Student: A lone tyrosine lies among the isoleucines and lysines of a site on an RNase H type-1 domain-containing protein from Nitrososphaeria. What suits a nanobody to that surface?

The target is: MRKIHIAIDVDGSPSGYISWHNHFQNKSKIRTLKPYKKNERYGVQRMEMLAIYFAISDNLKIFKTKLKKRGKRKIIVIRSDSKSTIEQLNKRSKVKDEIIKRVYNSIIRIIEKISCTLVFDYLRRTNNRAGKILEIIRKENRYGYHFPHVKNTTD

The starting nanobody is: EVQLQESGGGLVQAGGSLRLSCAASGSLSRFYLTGWYRQAPGKQREVVAVIFGSGSKFYVDSVKGRFTISRDNAKNTVYLQMNSLKPEDTAVYYCNVVYNEDLDRQEWGKGTLVTVSS

A model of the two together, with the target as the first chain:
């Protein structure tokens, strides 16, 4: 029996973008949130927790529907390359920032109301599809200024 | 291996509109995302708009409310409707696709020039 039914990768950026990727549906999303201010020490961590919140809230419909025919609970893994965020959600580390705590509590309230089992797991950055999406968007400069001045062409 | 052909570029006065088209030689269902990027002289290429296979869209802040990305799966074509054009929108616009099976695999069109005169 397969233990994991749906895997979702998440990533948060200091620039204010968060992303998630749902491997079951091959579906992704980017949300633009307020960027953290440069001197806010907890800004990145806020984005990481928000990425998890939106991954859950944006995917609630699919969490409810896929296993009713089998009578078994869905097992959903949410994966992040933020070890501290994962440790907090697994209750192995305390949440100190008040804004992160509010997001954490909102996640817990959602979990309490759904019939699937959510698991929070660490994912190395090199394997994080959500992070790759943000890199693609932010690093569109792969060609740089290498292109010659371009005329309209048809091939 | 997918070929991408842009069209619709040209010269337009500030405040005007243009519609760019990107015709793909294969099904759009092969792509994780399709997008429009632009490069002005002396500047780095930047993202303009992206549409994911799911239909989700992303726009850079400077074009939100003015540009609309869309697609026609039957024609294997992605569009960029550009309204309220400004001189700073002057650039070569490139179509890009990223394949579902490998996010490091992508294809680029050859570009179409958009010039916005004041």
């Amino acid at each position: 029996m397969r233990k994991i039914h749906i895997a979702i990768d998440v990533d948060g950026s200091p620039s204010g973008y968060i992303s998630w990727h749902n491997h079951f549906q091959n579906k992704s999303k980017i949300r633009t949130l307020k960027p953290y201010k440069k001197n806010e020490r907890y800004g990145v961590q806020r984005m990481e927790m928000l990425a998890i919140y939106f991954a859950i809230s944006d995917n609630l419909k699919i969490f409810k529907t896929k296993l009713k025919k089998r009578g078994k609970r869905k097992i959903i893994v949410i994966r992040s390359d933020s070890k501290s965020t994962i440790e907090q959600l697994n209750k192995r580390s305390k949440v100190k920032d008040e804004i992160i705590k509010r997001v954490y509590n909102s996640i817990i309230r959602i979990i309490e109301k759904i019939s699937c089992t959510l698991v929070f797991d660490y994912l190395r950055r090199t394997n994080n599809r959500a992070g790759k999406i943000l890199e693609i968007i932010r690093k569109e400069n792969r060609y740089g200024y290498h292109f010659p001045h371009v005329k309209n062409t048809t091939d | 291996e997918v070929q991408l052909q842009e069209s619709g570029g040209g010269l337009v006065q500030a405040g005007g509109s243009l519609r760019l088209s990107c015709a793909a030689s294969g099904s759009l269902s092969r792509f994780y995302l399709t997008g429009w990027y632009r490069q002005a002289p002396g500047k780095q290429r930047e993202v303009v708009a992206v549409i994911f296979g799911s239909g989700s869209k992303f726009y850079v802040d400077s074009v939100k409310g003015r540009f609309t990305i869309s697609r026609d799966n039957a024609k294997n074509t992605v569009y960029l409707q550009m309204n309220s054009l400004k001189p700073e929108d002057t650039a070569v616009y490139y179509c890009n696709v990223v394949y579902n099976e490998d996010l490091d695999r992508q294809e680029w069109g050859k570009g179409t020039l958009v010039t916005v005169s004041s």

Tutor: Every structure and outcome here is computed rather than measured, with each effect judged by comparing predicted interfaces. Numbering runs sequentially along each chain, not by an antibody scheme. Each trial edits the incumbent, the best binder so far.

Student: Do G53L and S56D, in CDR2, undermine what the starting design already does well?

Tutor: No, they are predicted to build on it, and both are carried forward. Position 53 has no steady target contact before or after, while position 56 goes from grazing target Ser28 and Lys29 to grazing Lys27 and Ser28. Aspartate may suit these lysine-rich surroundings, but the pose shifts, and such faint contacts cannot credit either edit.

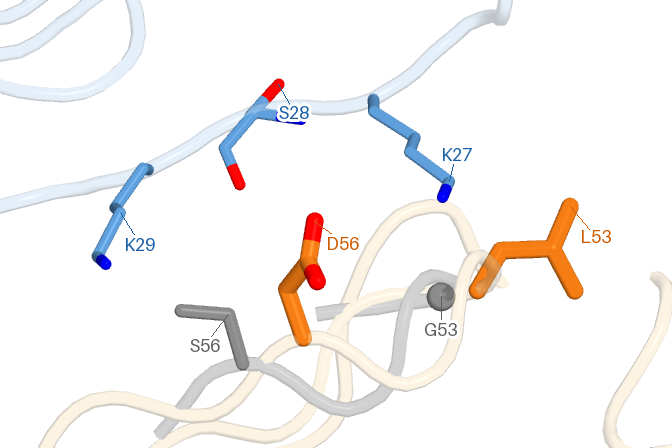
G53L and S56D near target Lys27, Ser28 and Lys29, with old side chains gray, new ones orange and target residues blue. Throughout, dashed lines are the polar contacts of just the one model drawn; the text counts only contacts that most of the models share.

Student: I need a binder at least as good as the incumbent. Does Y32N with S54H clear that bar?

Tutor: No, it is predicted to fall short. In CDR1, Tyr32 hydrogen-bonds to target His21 and Ser28 and rests against His21 and Ile133, whereas asparagine only brushes Asn26 and Arg129. Binder His54 adds hydrogen bonds to the target backbone at Gln25 and Asn26, so perhaps losing the ring outweighs that gain.

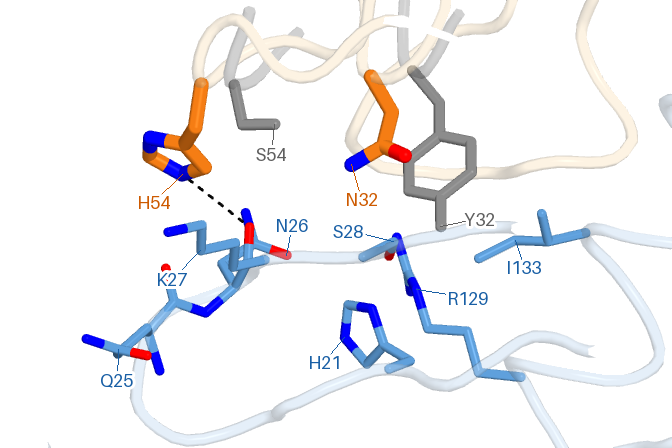
Y32N and S54H with target His21, Gln25, Asn26, Ser28 and Ile133.

Student: Is the Q106R variant worse at binding than the incumbent?

Tutor: Yes, it is predicted to be far worse. This CDR3 glutamine has no stable contact, and arginine forms a salt bridge with target Glu140, but in a different pose. The new charge pair may come at the expense of the overall fit.

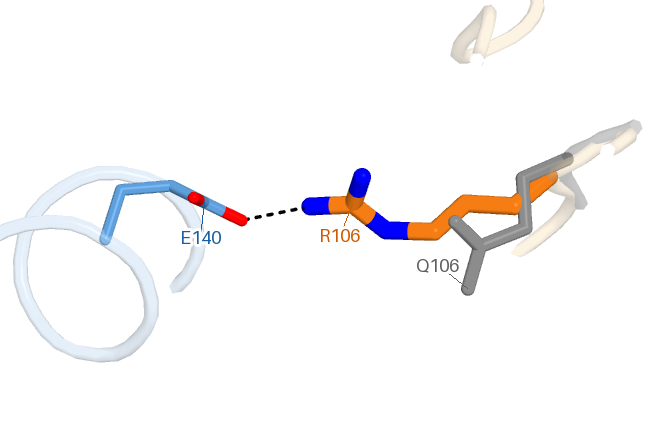
Q106R and target Glu140, with the old binder laid onto the new pose.

Student: Does Y32F undermine the incumbent?

Tutor: No, it keeps pace in the predictions, and the incumbent stays. Phenylalanine gives up the hydrogen bonds to target His21 and Ser28 but, in a shifted pose, still lies against His21 and Ile133 and adds Arg129. The hydroxyl seems dispensable while a ring remains.

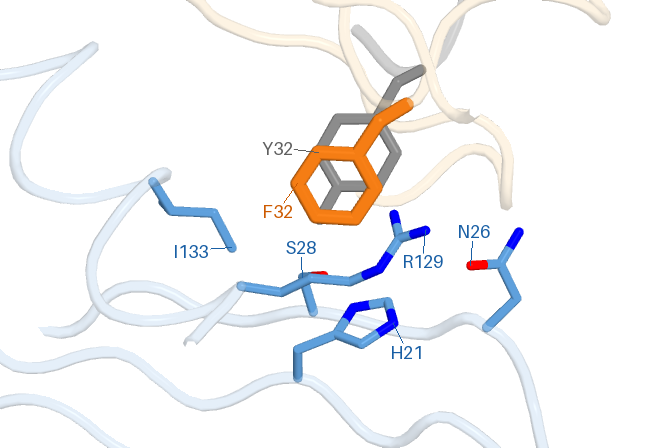
Y32F with target His21, Ser28, Arg129 and Ile133.

Student: Does Y32H clear the incumbent's bar?

Tutor: Yes, it is predicted to surpass it, and the edit is kept. Histidine retains the hydrogen bond to target Ser28 and the contact with Ile133, trading His21 for Asn26. Elsewhere, binder Asn100 gains side-chain and backbone hydrogen bonds to target Arg129. A smaller, polar ring may suit this partly polar patch and let CDR3 settle.

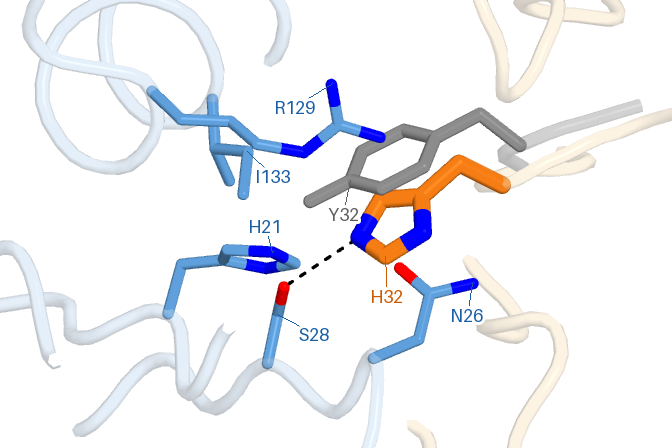
Y32H with target His21, Asn26, Ser28, Arg129 and Ile133.

Student: Is the variant with S54N and F58D a worse binder?

Tutor: Yes, far worse by prediction, with no reliable pose. In the incumbent's CDR2, Ser54 meets target Lys27, and Phe58 covers Tyr17, Ile30 and Ile137. Putting a charge on that hydrophobic patch is plausibly costly, though the two edits are not separated.

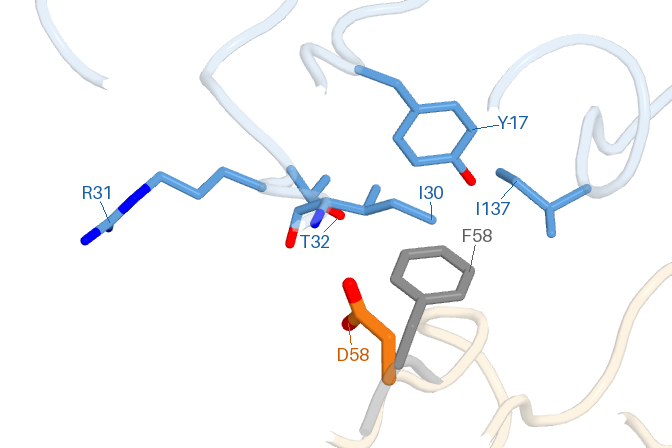
F58D laid onto the earlier pose, beside target Tyr17, Ile30 and Ile137.

Student: Do F58L and Q106L undermine what the incumbent does well?

Tutor: Yes, they are predicted to undermine it severely, leaving the binder's placement uncertain. Binder Gln106 only grazes target Ile136, so Phe58 has more contact to lose. Leucine is hydrophobic but lacks its broad, flat face. Either edit could still contribute.

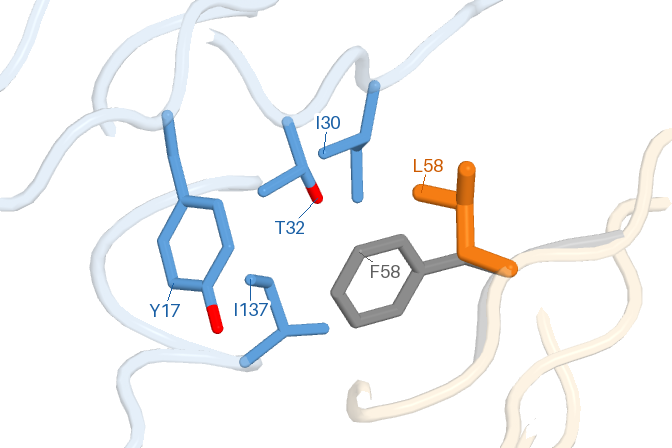
F58L laid onto the earlier pose, beside target Tyr17, Ile30 and Ile137.

Student: Is F52W at least as good as the incumbent?

Tutor: No, the prediction falls far short. Phe52 in CDR2 spans target Ser28 and Ile30 on a strand and Ile133 on a helix, while tryptophan keeps only the strand contacts. Binder Tyr37 also loses its hydrogen bond to target Ile136's backbone, and binder Asn100 loses one to target Arg129. The larger ring probably fits poorly between strand and helix.

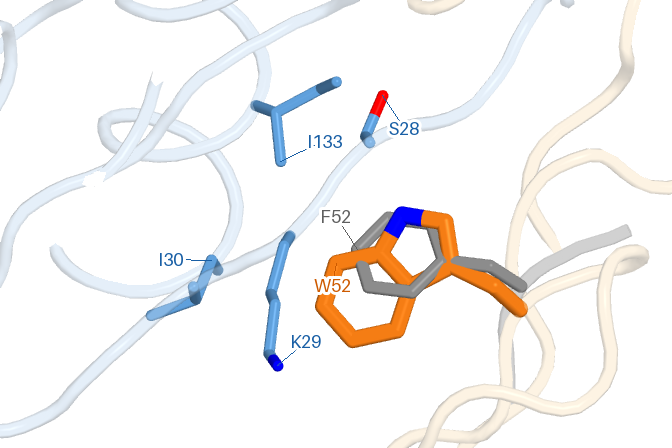
F52W with target Ser28, Lys29, Ile30 and Ile133.

Student: Is V98L with L103E, both in CDR3, worse at binding?

Tutor: Yes, it is modelled as worse. Leu98 reaches target Arg129 and Lys132 as well as Ile136, but Glu103 loses the packing that Leu103 has with Arg129 and Lys132, and the pose shifts. Those positive residues also have long nonpolar stems, which may favor leucine over an opposite charge here.

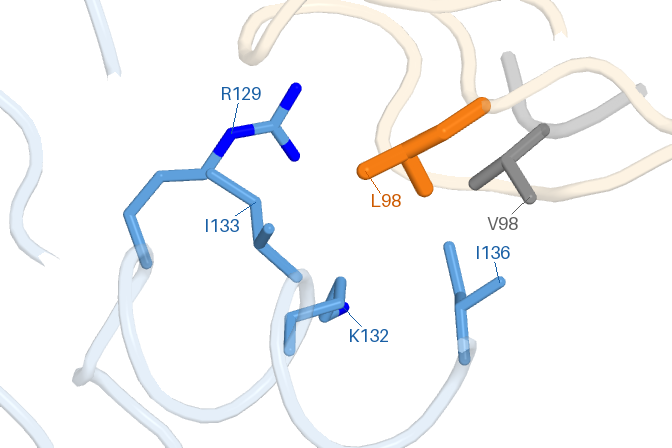
V98L with target Arg129, Lys132, Ile133 and Ile136.

Student: Do N100S and L103D undermine the incumbent?

Tutor: Yes, the predicted loss is large, and no dependable pose emerges. Binder Asn100 hydrogen-bonds to target Asn26 and Arg129, while binder Leu103 leans on Arg129 and Lys132. Serine may be too short for those bonds and aspartate too polar for that packing, but their effects cannot be told apart.

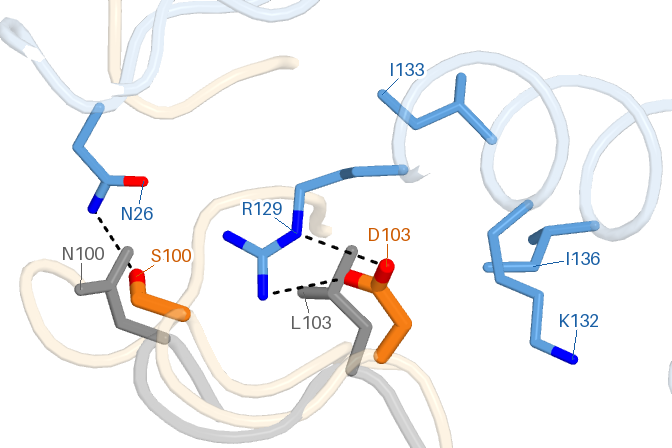
N100S and L103D with target Asn26, Arg129 and Lys132.

Student: Does F58V with V98Y clear the bar?

Tutor: No, it is predicted to miss by a wide margin, without a trustworthy pose. Valine removes the ring that covers target Tyr17, Ile30 and Ile137, and tyrosine adds bulk where binder Val98 already meets target Ile136. A gap at one spot and crowding at the other are both plausible.

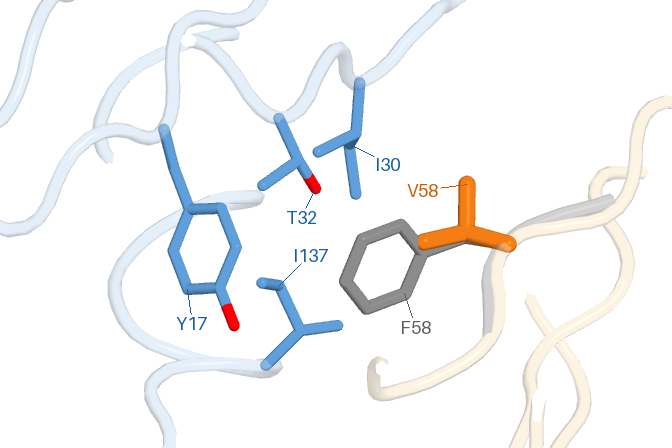
F58V laid onto the earlier pose, beside target Tyr17, Ile30 and Ile137.

Student: Is V50K with D104E a worse binder than the incumbent?

Tutor: Yes, it is computed to be worse. In CDR3, glutamate preserves aspartate's salt bridge with target Lys132. In CDR2, Val50 skims target Ile137, and lysine skims Ile136 and Ile137 in a shifted pose. A charge beside isoleucines may be unfavorable, but the contacts explain little.

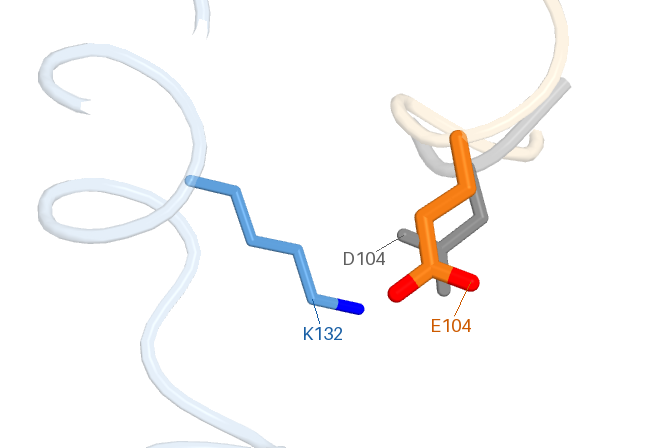
D104E with target Lys132.

Student: Does V98A undermine what the incumbent does well?

Tutor: No, it is predicted to build on it, and it joins the incumbent. Valine presses against target Ile136, whereas alanine hardly reaches it. As the pose shifts, binder Glu46 gains packing with target Lys139, and binder Asp104 with target Lys132. Against that, Asp104 nears the like-charged target Glu135, and binder Tyr37 loses its bond to Ile136's backbone. Less bulk may let the binder sit better along the helix.

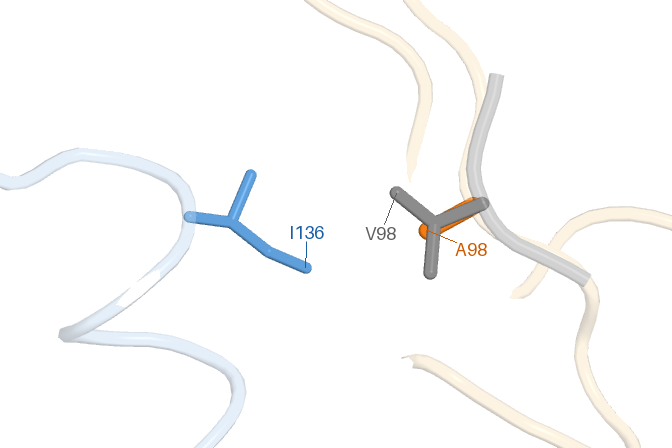
V98A with target Ile136.

Student: Does L33N at least match this incumbent?

Tutor: No, it falls short in the predictions. Leu33 in CDR1 rests on target Ile136, which asparagine only brushes. The pose shifts, and binder Gln106 loses its own packing with Ile136, as does binder Glu46 with target Lys139. An amide seems a poor partner for the isoleucine at this position.

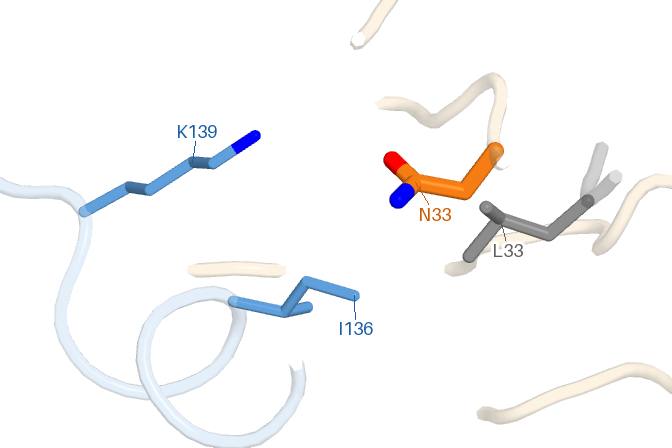
L33N with target Ile136 and Lys139.

Student: Is F58Y with Q106N worse at binding?

Tutor: Yes, it is predicted to be far worse. Tyr58 keeps target Ile30 and hydrogen-bonds to Thr32 but leaves Tyr17, while the shorter Asn106 loses target Ile136. In the shifted pose, framework Trp108 also parts from target His149. The new hydrogen bond apparently cannot compensate, though neither edit can be blamed alone.

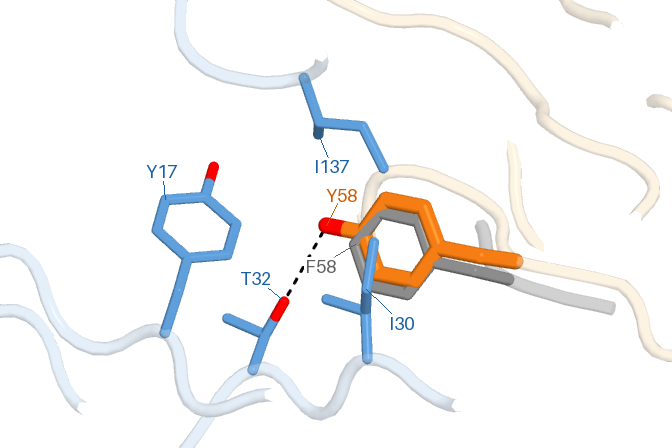
F58Y with target Tyr17, Ile30, Thr32 and Ile137.

Student: Do L53A and D56Y undermine the incumbent?

Tutor: Yes, they are expected to. Alanine loses a faint contact with target Asn26. Where aspartate only grazes target Ser28, tyrosine lies against Lys29 and hydrogen-bonds to Ile30's backbone. Yet the pose shifts, and binder Gln106 and Trp108 lose target Ile136 and His149 respectively, so local gains may be paid for elsewhere.

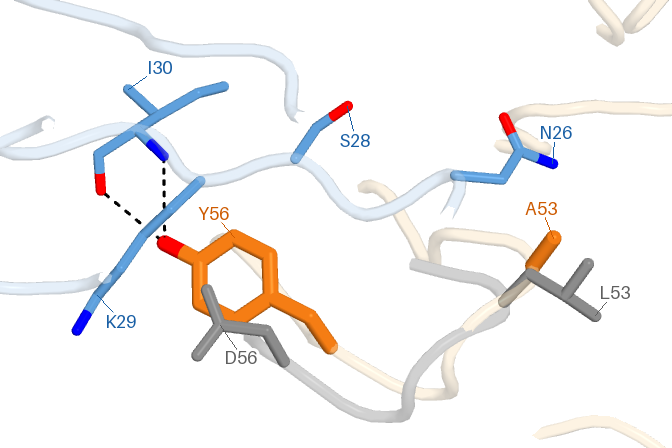
L53A and D56Y with target Asn26, Ser28, Lys29 and Ile30.

Student: Does F58I clear the incumbent's bar?

Tutor: No, it is predicted to fall far short. Phe58 now contacts target Tyr17 and Ile30, and isoleucine holds only Ile30. The pose shifts, separating binder Glu46 from target Lys139 and binder Gln106 from target Ile136. This single edit suggests that hydrophobicity is not enough at position 58.

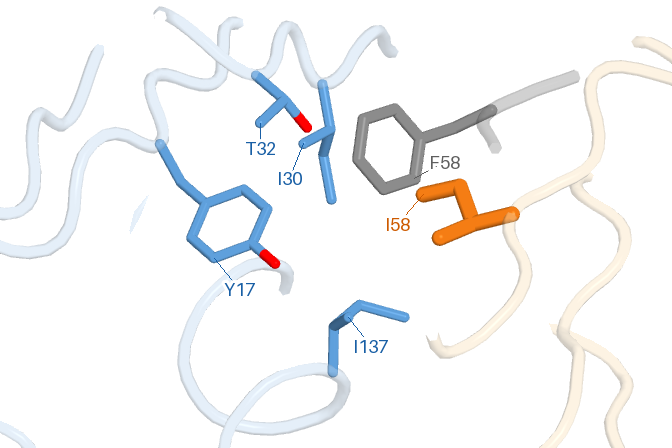
F58I with target Tyr17, Ile30, Thr32 and Ile137.

Student: Is F58V on its own worse at binding than the incumbent?

Tutor: Yes, far worse as modelled. Valine likewise keeps target Ile30 and loses Tyr17, and binder Gln106 and Trp108 slip off target Ile136 and His149. Phenylalanine's reach to Tyr17 may help hold the whole pose.

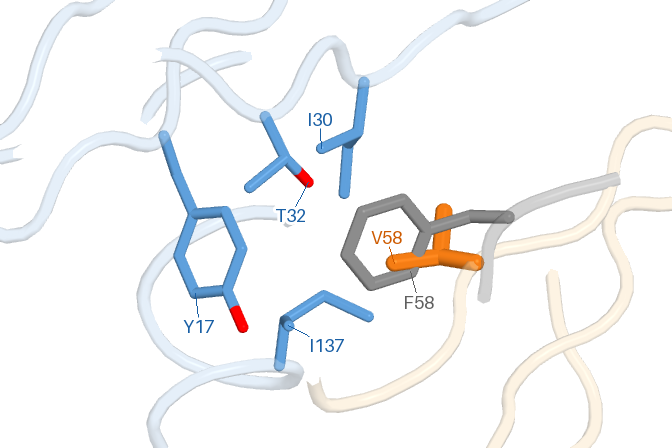
F58V with target Tyr17, Ile30, Thr32 and Ile137.

Student: Which design is best overall?

Tutor: The one carrying Y32H, G53L, S56D and V98A. It is predicted to bind far better than the start, and its interface is modelled with confidence.

Its sequence is: EVQLQESGGGLVQAGGSLRLSCAASGSLSRFHLTGWYRQAPGKQREVVAVIFLSGDKFYVDSVKGRFTISRDNAKNTVYLQMNSLKPEDTAVYYCNVAYNEDLDRQEWGKGTLVTVSS

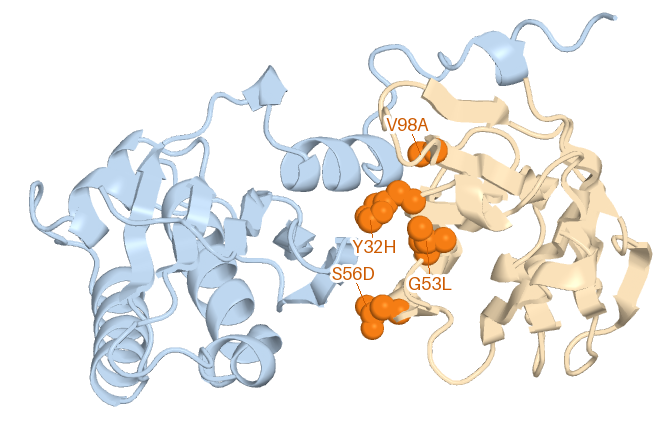
The final complex, with the target pale blue, the binder pale orange and side chains that differ from the start as orange spheres.

Student: So what does this target want from a binder?

Tutor: The predictions favor two CDR2 phenylalanines: Phe52 spanning target Ser28, Ile30 and Ile133, and Phe58 against target Tyr17 and Ile30. In CDR1 they favor a small polar ring, His32, by target Asn26 and Ser28, and a nonpolar Leu33 on target Ile136. In CDR3 they prefer a small Ala98 beside that same isoleucine.

The favored design also has Asn100 bonding to target Asn26 and Arg129, Leu103 against target Arg129 and Lys132, Asp104 paired with that lysine, and Leu53 with Asp56, though the evidence for these comes from paired edits. Its framework adds contacts with target Ile137, Lys139, Phe147 and His149.

The predictions argue against tryptophan at binder position 52, branched aliphatic side chains at 58, asparagine at 33, arginine at 106 and, less certainly, acids at 103. They also discourage adding a hydrogen bond or salt bridge at the expense of the packing already in place.